Biochemist: The target is a RelE/StbE family mRNA interferase toxin from a type II toxin-antitoxin system in Chloroflexota. Its sequence is: MPHRIEISPSAGKDLKRLPLQVCERLEADILALADDPYPKGVHKIQGTQRAYRIRIGSYRIVYEVYKEQQVVVILRVARRSKSTYKGI

The starting antibody Fv, with heavy (HC) and light (LC) chains each numbered sequentially, is: VH: QVQLVQSGAEVKKPGASVKVSCKASGYISRLTYFQWVRQAPGQGLEWMGEILFASGRTEYTENFKDRVTMTRDTSTSTVYMELSSLRSEDTAVYYCARVAPWTRSGTLEIVWGQGTLVTVSS VL: DIQMTQSPSSLSASVGDRVTITCGASENIGFLLNWYQQKPGKAPKLLIYGADYLYDGVPSRFSGSGSGTDFTLTISSLQPEDFATYYCQNTFSRPFTFGQGTKVEIK

Backbone model:
């Protein structure tokens, strides 16, 4: 039974700023979380009960998983920063 | 603008089945659900279930699961709700609703069909 | 199933009045709650989603608040077109149950 995907208002605004082709690709990857909310490469966010993040290309997606309710709530969609690697 | 157009009113006898269609115009994302909600005369809204358009996977309210079937046809952008073993208490307006958790504009979209009156009488 | 209980079941008010409608959930649903307006013979119309986000095109006199189990819809200054029935809906957990409705009538 797949999880339902909910997009928070803040994540919706994040997605609105993105080019159409990026949104189309992210849509497919977000839908894949419906079938498997814990894909390889997922990181649980420390200090939270149910928040996770994944990398999809140049983007990081932050989401919560409510296992019993079978819902994934997308909280943020942000371009990944690489600035910490440049100074080192 | 997305629009939902439902099939016309129906009159059925107890024990029969009814199949209501709901045709969507415009783009349907992979995250789009179609939900069915009914409203008996003078009563509130009752959620019946939903179908994920991309996969055809369904979830039904327990009270309906033995009698309801929701399907979709991707080639015509149409969803269907079939309710069997009709009783007089199934007389209601049946609504479809398209729920996209976000659209190409990046926001939630909920669009309702016009409703389909189903009357069950002897 | 999550039960949604609205209060009051009906109310009478005059144009210009501030109207509040409450919705209680039988379980914690976080912020995942919608408010709808319905006029006789018409489909419901979304007003508020995610407990307090105003849906596009809805007048700013409508506002929502609350989280967890207690939610409120407020109409700051009632207009003639606001006489309708209002429903809350749980959107957290299936089935996505509605409250029983609150009918707002002309006094």
């Amino acid at each position: 039974m797949p999880h339902r995907i909910e997009i928070s208002p803040s994540a919706g605004k994040d997605l609105k700023r993105l080019p159409l082709q990026v949104c189309e690709r992210l849509e497919a990857d977000i839908l894949a979380l419906a079938d498997d909310p814990y894909p390889k490469g997922v990181h649980k966010i420390q200090g939270t009960q149910r928040a996770y993040r994944i990398r999809i290309g140049s983007y990081r997606i932050v989401y919560e998983v409510y296992k019993e309710q079978q819902v994934v709530v997308i909280l943020r969609v942000a371009r990944r920063s690489k600035s910490t690697y440049k100074g080192i | 603008q997305v629009q939902l157009v439902q099939s016309g009113a129906e009159v059925k006898k107890p024990g029969a089945s009814v199949k209501v269609s709901c045709k969507a115009s415009g783009y349907i994302s992979r995250l789009t659900y179609f939900q069915w909600v009914r409203q008996a005369p003078g009563q509130g809204l009752e959620w019946m279930g939903e179908i994920l358009f991309a996969s055809g996977r369904t979830e039904y309210t327990e009270n309906f699961k033995d009698r309801v079937t929701m399907t979709r046809d991707t080639s015509t952008s149409t969803v269907y709700m079939e309710l069997s073993s009709l009783r007089s208490e199934d007389t209601a307006v049946y609504y479809c609703a398209r729920v996209a958790p976000w659209t190409r504009s990046g926001t939630l979209e909920i669009v309702w069909g016009q409703g389909t009156l189903v009357t069950v009488s002897s | 199933d999550i039960q949604m209980t609205q209060s009051p079941s009906s109310l009478s008010a005059s144009v210009g009045d501030r109207v509040t409608i409450t919705c209680g959930a039988s379980e914690n649903i976080g912020f995942l709650l919608n408010w709808y307006q319905q006029k006789p013979g018409k489909a419901p119309k979304l007003l508020i989603y995610g407990a307090d986000y105003l849906y596009d095109g809805v007048p700013s006199r409508f506002s929502g608040s609350g989280s967890g189990t207690d939610f409120t819809l407020t109409i700051s200054s009632l207009q003639p077109e606001d006489f309708a029935t209002y429903y809350c809906q749980n959107t957290f957990s299936r089935p996505f149950t509605f409250g029983q409705g609150t009918k707002v009538e002309i006094k």

Where does it sit?

Structural biologist: Across the target's R4–I7 strand and the helical surface around L15, C23, E27 and L31, with the LC reaching target P9, Y66 and Q69. Every structure and binding effect here is computed rather than measured.

Biochemist: The first candidate is HC P101→L, in CDR-H3, where proline touches target I7. Any binding benefit?

Structural biologist: Yes, a large predicted benefit, making this the running best. Leucine contacts both target I5 and I7, probably covering that hydrophobic strand better. Freeing the backbone from proline may matter too, since other contacts shift: HC E50 gains a salt bridge to target R4, while LC T91 loses its backbone hydrogen bond there.

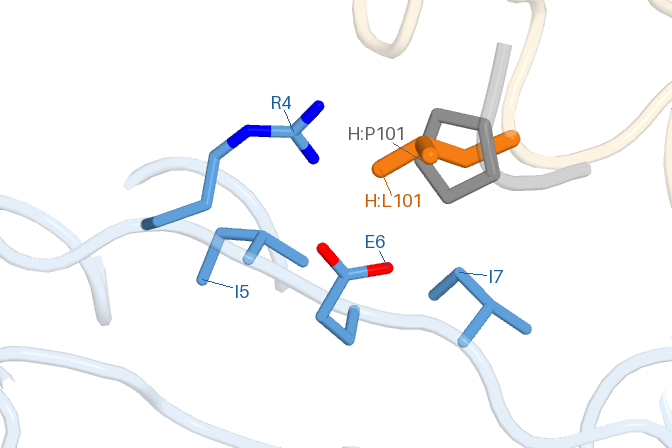
HC P101→L beside target R4, I5, E6 and I7, with the old side chain gray, the new one orange and target residues blue. Throughout, dashed lines are the polar contacts of just the one model drawn; only those that persist from model to model count as bonds in the text.

Biochemist: HC S55, in CDR-H2, has no lasting target contact. Can the S55→N variant out-bind the running best?

Structural biologist: No, it ties in the predictions. Asparagine also makes no stable contact, so the swap probably goes unfelt.

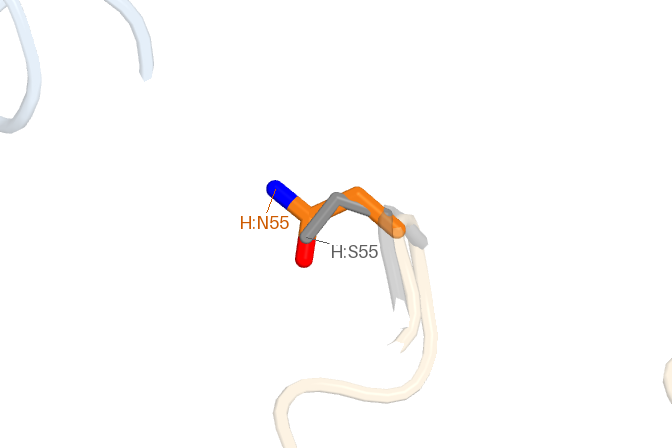
HC S55→N, with no target residue near enough to draw.

Biochemist: HC Q35, in CDR-H1, just grazes target R4. Suppose Q35→R were present. Would this become a poorer binder?

Structural biologist: Yes, a poorer one, as modelled. The new arginine puts positive charge near target R4, and the HC E50 salt bridge disappears. Repulsion likely outweighs the backbone hydrogen bonds that LC T91 and F92 gain to R4.

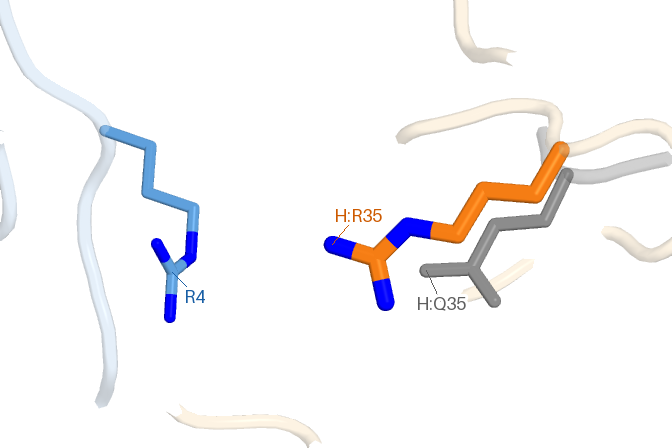
HC Q35→R beside target R4.

Biochemist: HC L52, in CDR-H2, rests against target L31. Does L52→P bring any benefit?

Structural biologist: No benefit and no harm are predicted. Proline gives up the contact, which suggests it contributes little.

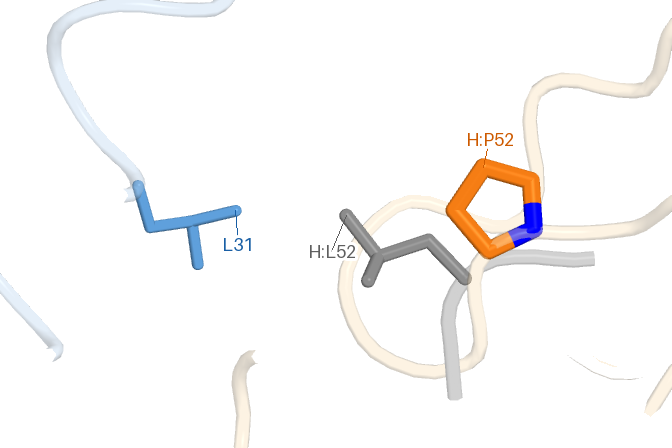
HC L52→P beside target L31.

Biochemist: HC R30, in CDR-H1, lies against target E27 and A28 and hydrogen-bonds to the E24 backbone. Can R30→L beat the running best?

Structural biologist: Yes, it is predicted to, and it becomes the running best, retaining HC L101. Leucine loses the hydrogen bond but keeps both packing contacts. A compact nonpolar group may suit this helix face better than a flexible, charged one that is costly to strip of water.

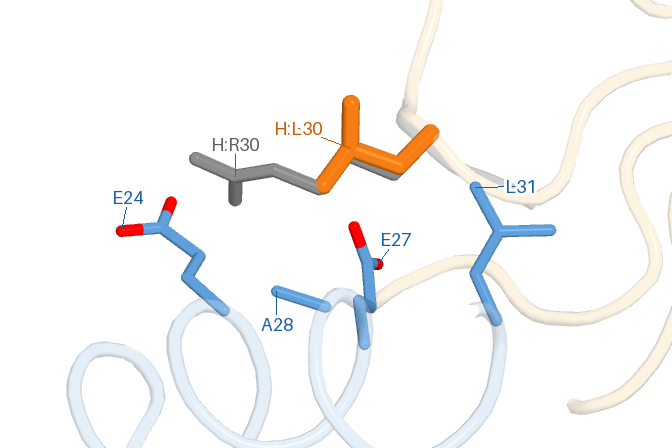
HC R30→L beside target E24, E27, A28 and L31.

Biochemist: Suppose that leucine, on target E27 and A28, were replaced through HC L30→Y. Would binding suffer?

Structural biologist: Yes, predicted binding is poorer, so leucine stays. Tyrosine touches the same two residues, leaving the drop unexplained by contacts. Its rigid ring may fit the helix less well.

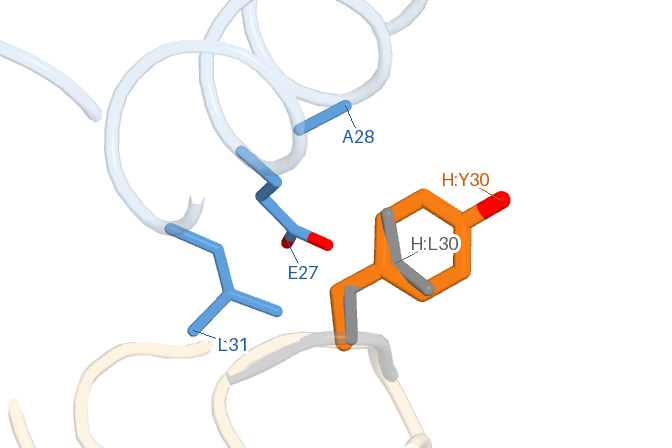
HC L30→Y beside target E27, A28 and L31.

Biochemist: HC W102, in CDR-H3, covers target L15, C23 and E27. Anything to gain from W102→I?

Structural biologist: No computed gain or loss. Isoleucine keeps target L15 and trades C23 and E27 for I7, while HC L31 picks up target I5. One set of nonpolar contacts seems to replace another.

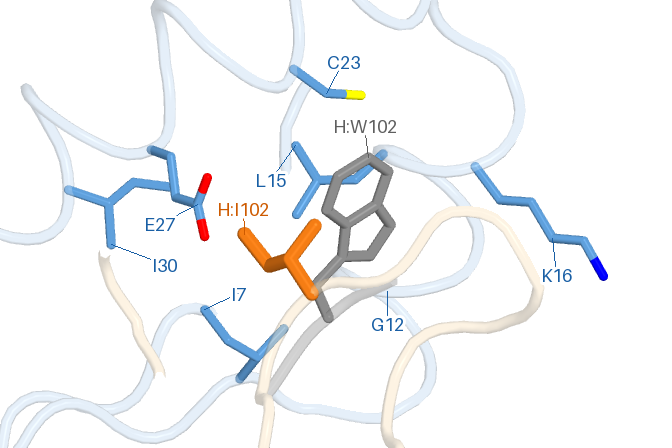
HC W102→I amid target I7, L15, C23 and E27.

Biochemist: LC Y53, in CDR-L2, meets target P9 and K13. Can the Y53→T variant bind better than the running best?

Structural biologist: No, the two are predicted to tie. Threonine retains P9 but not K13, so the ring's extra reach appears dispensable.

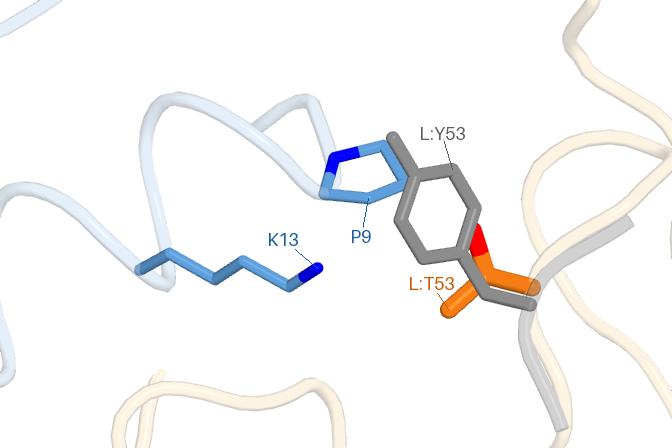
LC Y53→T beside target P9 and K13.

Biochemist: LC R94, in CDR-L3, presses against target R4, like charge against like. With R94→L, would this be a poorer binder?

Structural biologist: No, it is expected to be about as good as before. Leucine removes the repulsion but has no persistent target contact, so the relief and the lost packing may cancel.

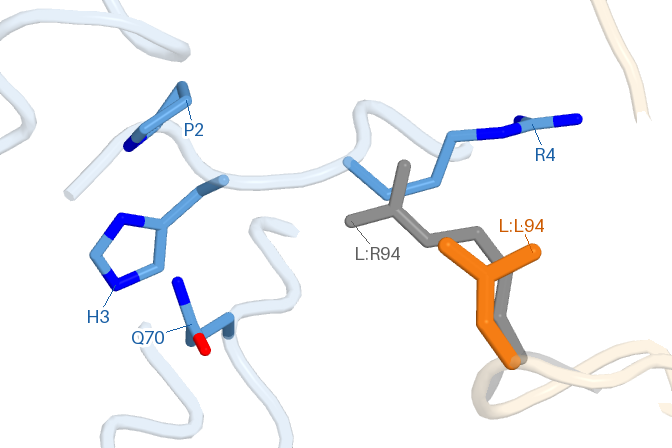
LC R94→L near target P2, H3, R4 and Q70.

Biochemist: LC F96, in the same loop, also lies against target R4. Any benefit from F96→L?

Structural biologist: None predicted, and no harm. Leucine still touches R4, so an aromatic ring seems unnecessary beside that cation.

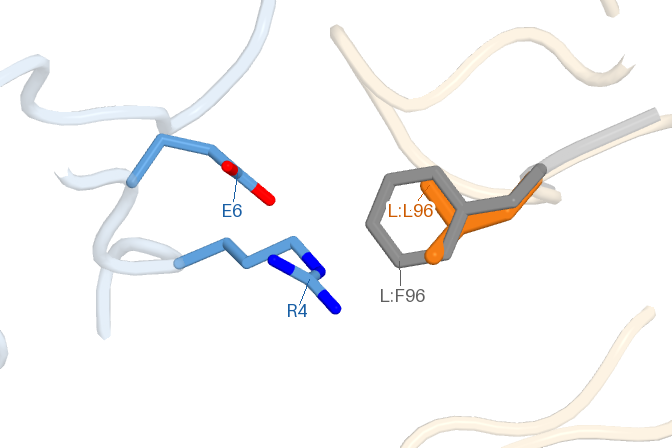
LC F96→L beside target R4 and E6.

Biochemist: Back to HC W102, on target L15, C23 and E27. Can W102→M outdo the running best?

Structural biologist: No, it comes out level in the models. Flexible methionine keeps all three contacts and adds target I7, and HC S29 and L30 gain hydrogen bonds to target E27. More contacts need not mean stronger predicted binding.

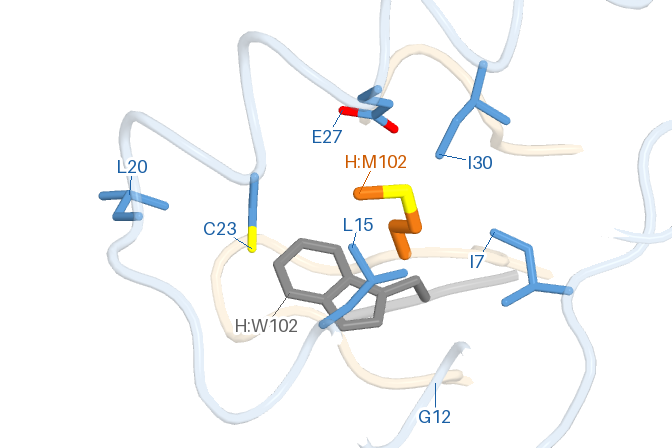
HC W102→M amid target I7, L15, C23 and E27.

Biochemist: Suppose the mutation LC F96→A removed the ring that touches target R4. Would binding weaken?

Structural biologist: No, it is predicted to hold about steady. Alanine loses the contact, and HC E50 loses its salt bridge to R4. However, LC R94 pairs with target E6 and the LC F92 backbone hydrogen-bonds to R4, which may compensate.

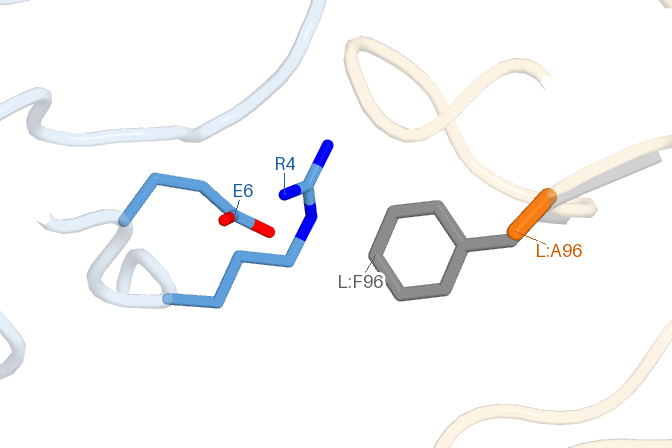
LC F96→A beside target R4 and E6.

Biochemist: Does HC W102→F offer any benefit over tryptophan's hold on target L15, C23 and E27?

Structural biologist: Neither benefit nor harm, by prediction. Phenylalanine keeps L15 and C23 but drops E27. All four side chains at this position reach target L15, suggesting that hydrophobic cover matters more than exact shape.

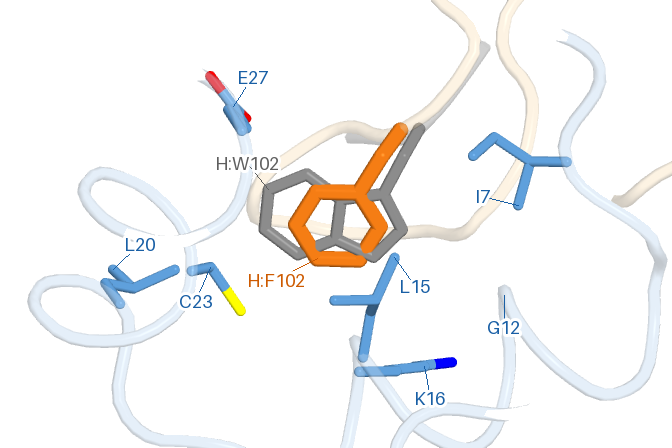
HC W102→F amid target L15, C23 and E27.

Biochemist: LC Y49, a framework residue, sits against target P9. Can the Y49→F variant out-bind the running best?

Structural biologist: No, it's a computed tie. The ring still meets P9, so the hydroxyl probably adds little.

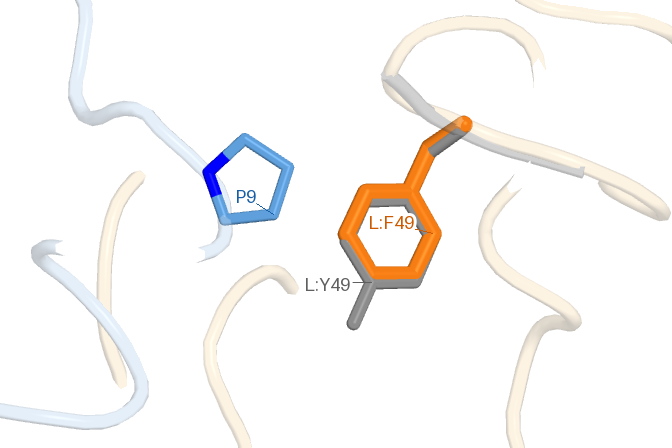
LC Y49→F beside target P9.

Biochemist: HC R57, in CDR-H2, touches target P2 and forms a salt bridge with D35. Would R57→N make a poorer binder?

Structural biologist: No, about as good a one, as modelled. Asparagine only brushes P2 and loses the bridge. An ion pair at the rim may be worth little when water competes for both charges.

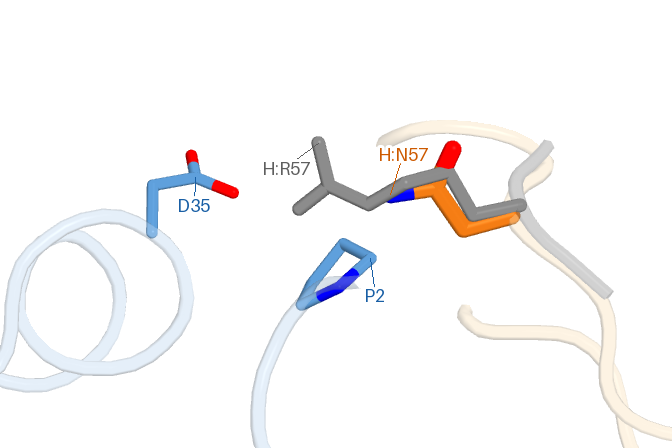
HC R57→N near target P2 and D35.

Biochemist: LC F92, in CDR-L3, nestles against target Y66 and Q69. Any binding benefit from F92→Y?

Structural biologist: None. It's a large predicted liability, and phenylalanine stays. Tyrosine keeps Q69 but loses Y66. Elsewhere, HC Y33 loses target R4, HC T107 loses target G12, and LC F31 loses target S8. Such scattered losses suggest that the added hydroxyl is hard to accommodate and shifts the whole Fv.

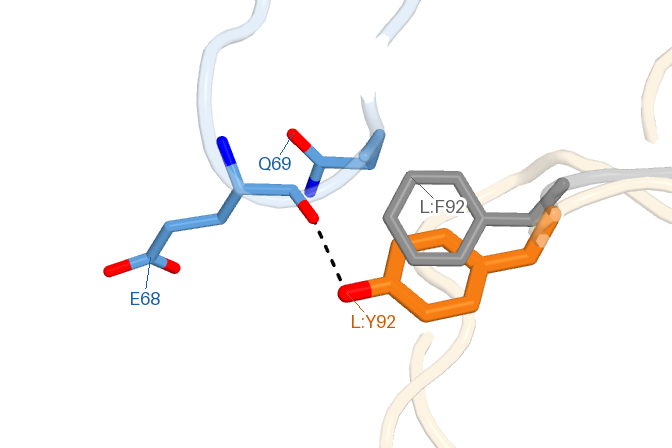
LC F92→Y near target E68 and Q69, with the old binder overlaid on the new pose.

Biochemist: HC T107, in CDR-H3, contacts target G12 and K13. Can T107→D surpass the running best?

Structural biologist: No, it is predicted to tie. Aspartate exchanges those contacts for a salt bridge to target K16, and HC R104 gains one to target E24. The new ion pairs may merely repay the lost packing.

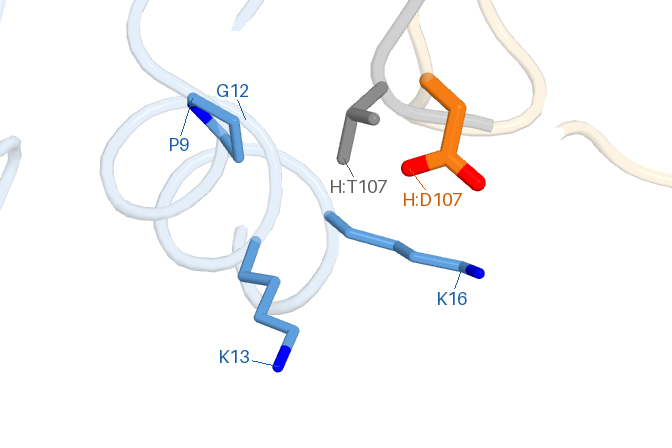
HC T107→D beside target P9, G12, K13 and K16.

Biochemist: Which design is best overall?

Structural biologist: The one carrying HC P101→L and HC R30→L. It is predicted to bind far better than the start, with a confidently modelled interface. Its sequence is: VH: QVQLVQSGAEVKKPGASVKVSCKASGYISLLTYFQWVRQAPGQGLEWMGEILFASGRTEYTENFKDRVTMTRDTSTSTVYMELSSLRSEDTAVYYCARVALWTRSGTLEIVWGQGTLVTVSS VL: DIQMTQSPSSLSASVGDRVTITCGASENIGFLLNWYQQKPGKAPKLLIYGADYLYDGVPSRFSGSGSGTDFTLTISSLQPEDFATYYCQNTFSRPFTFGQGTKVEIK

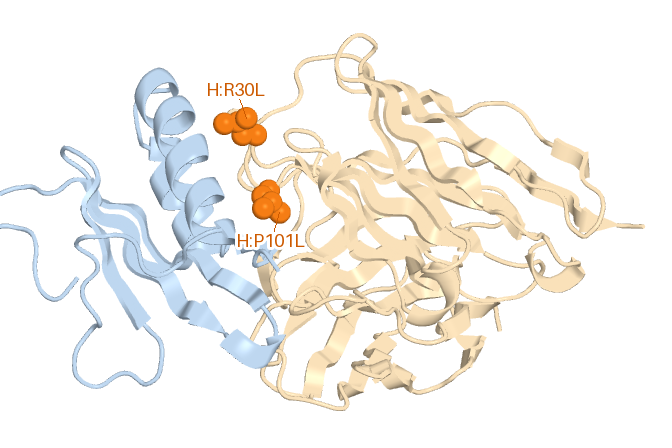
The final complex, with the target pale blue, the binder pale orange and the side chains that differ from the start as orange spheres.

Biochemist: So what does this target want from a binder?

Structural biologist: The predictions favor nonpolar side chains that fit: leucine at HC 101 over target I5 and I7, leucine at HC 30 against target E27 and A28, and phenylalanine at LC 92 against target Y66 and Q69. HC 102 covers target L15 about equally well with tryptophan, isoleucine, methionine or phenylalanine.

Around target R4, HC E50 supplies a complementary charge, though its salt bridge appears replaceable, and LC 94 and 96 tolerate smaller side chains. Contacts at HC 52, 57 and 107 and LC 49 and 53 also tolerate the changes described, and making or breaking a rim salt bridge has little predicted effect. The predictions argue against arginine at HC 35 beside target R4, tyrosine at HC 30 and, most strongly, tyrosine at LC 92.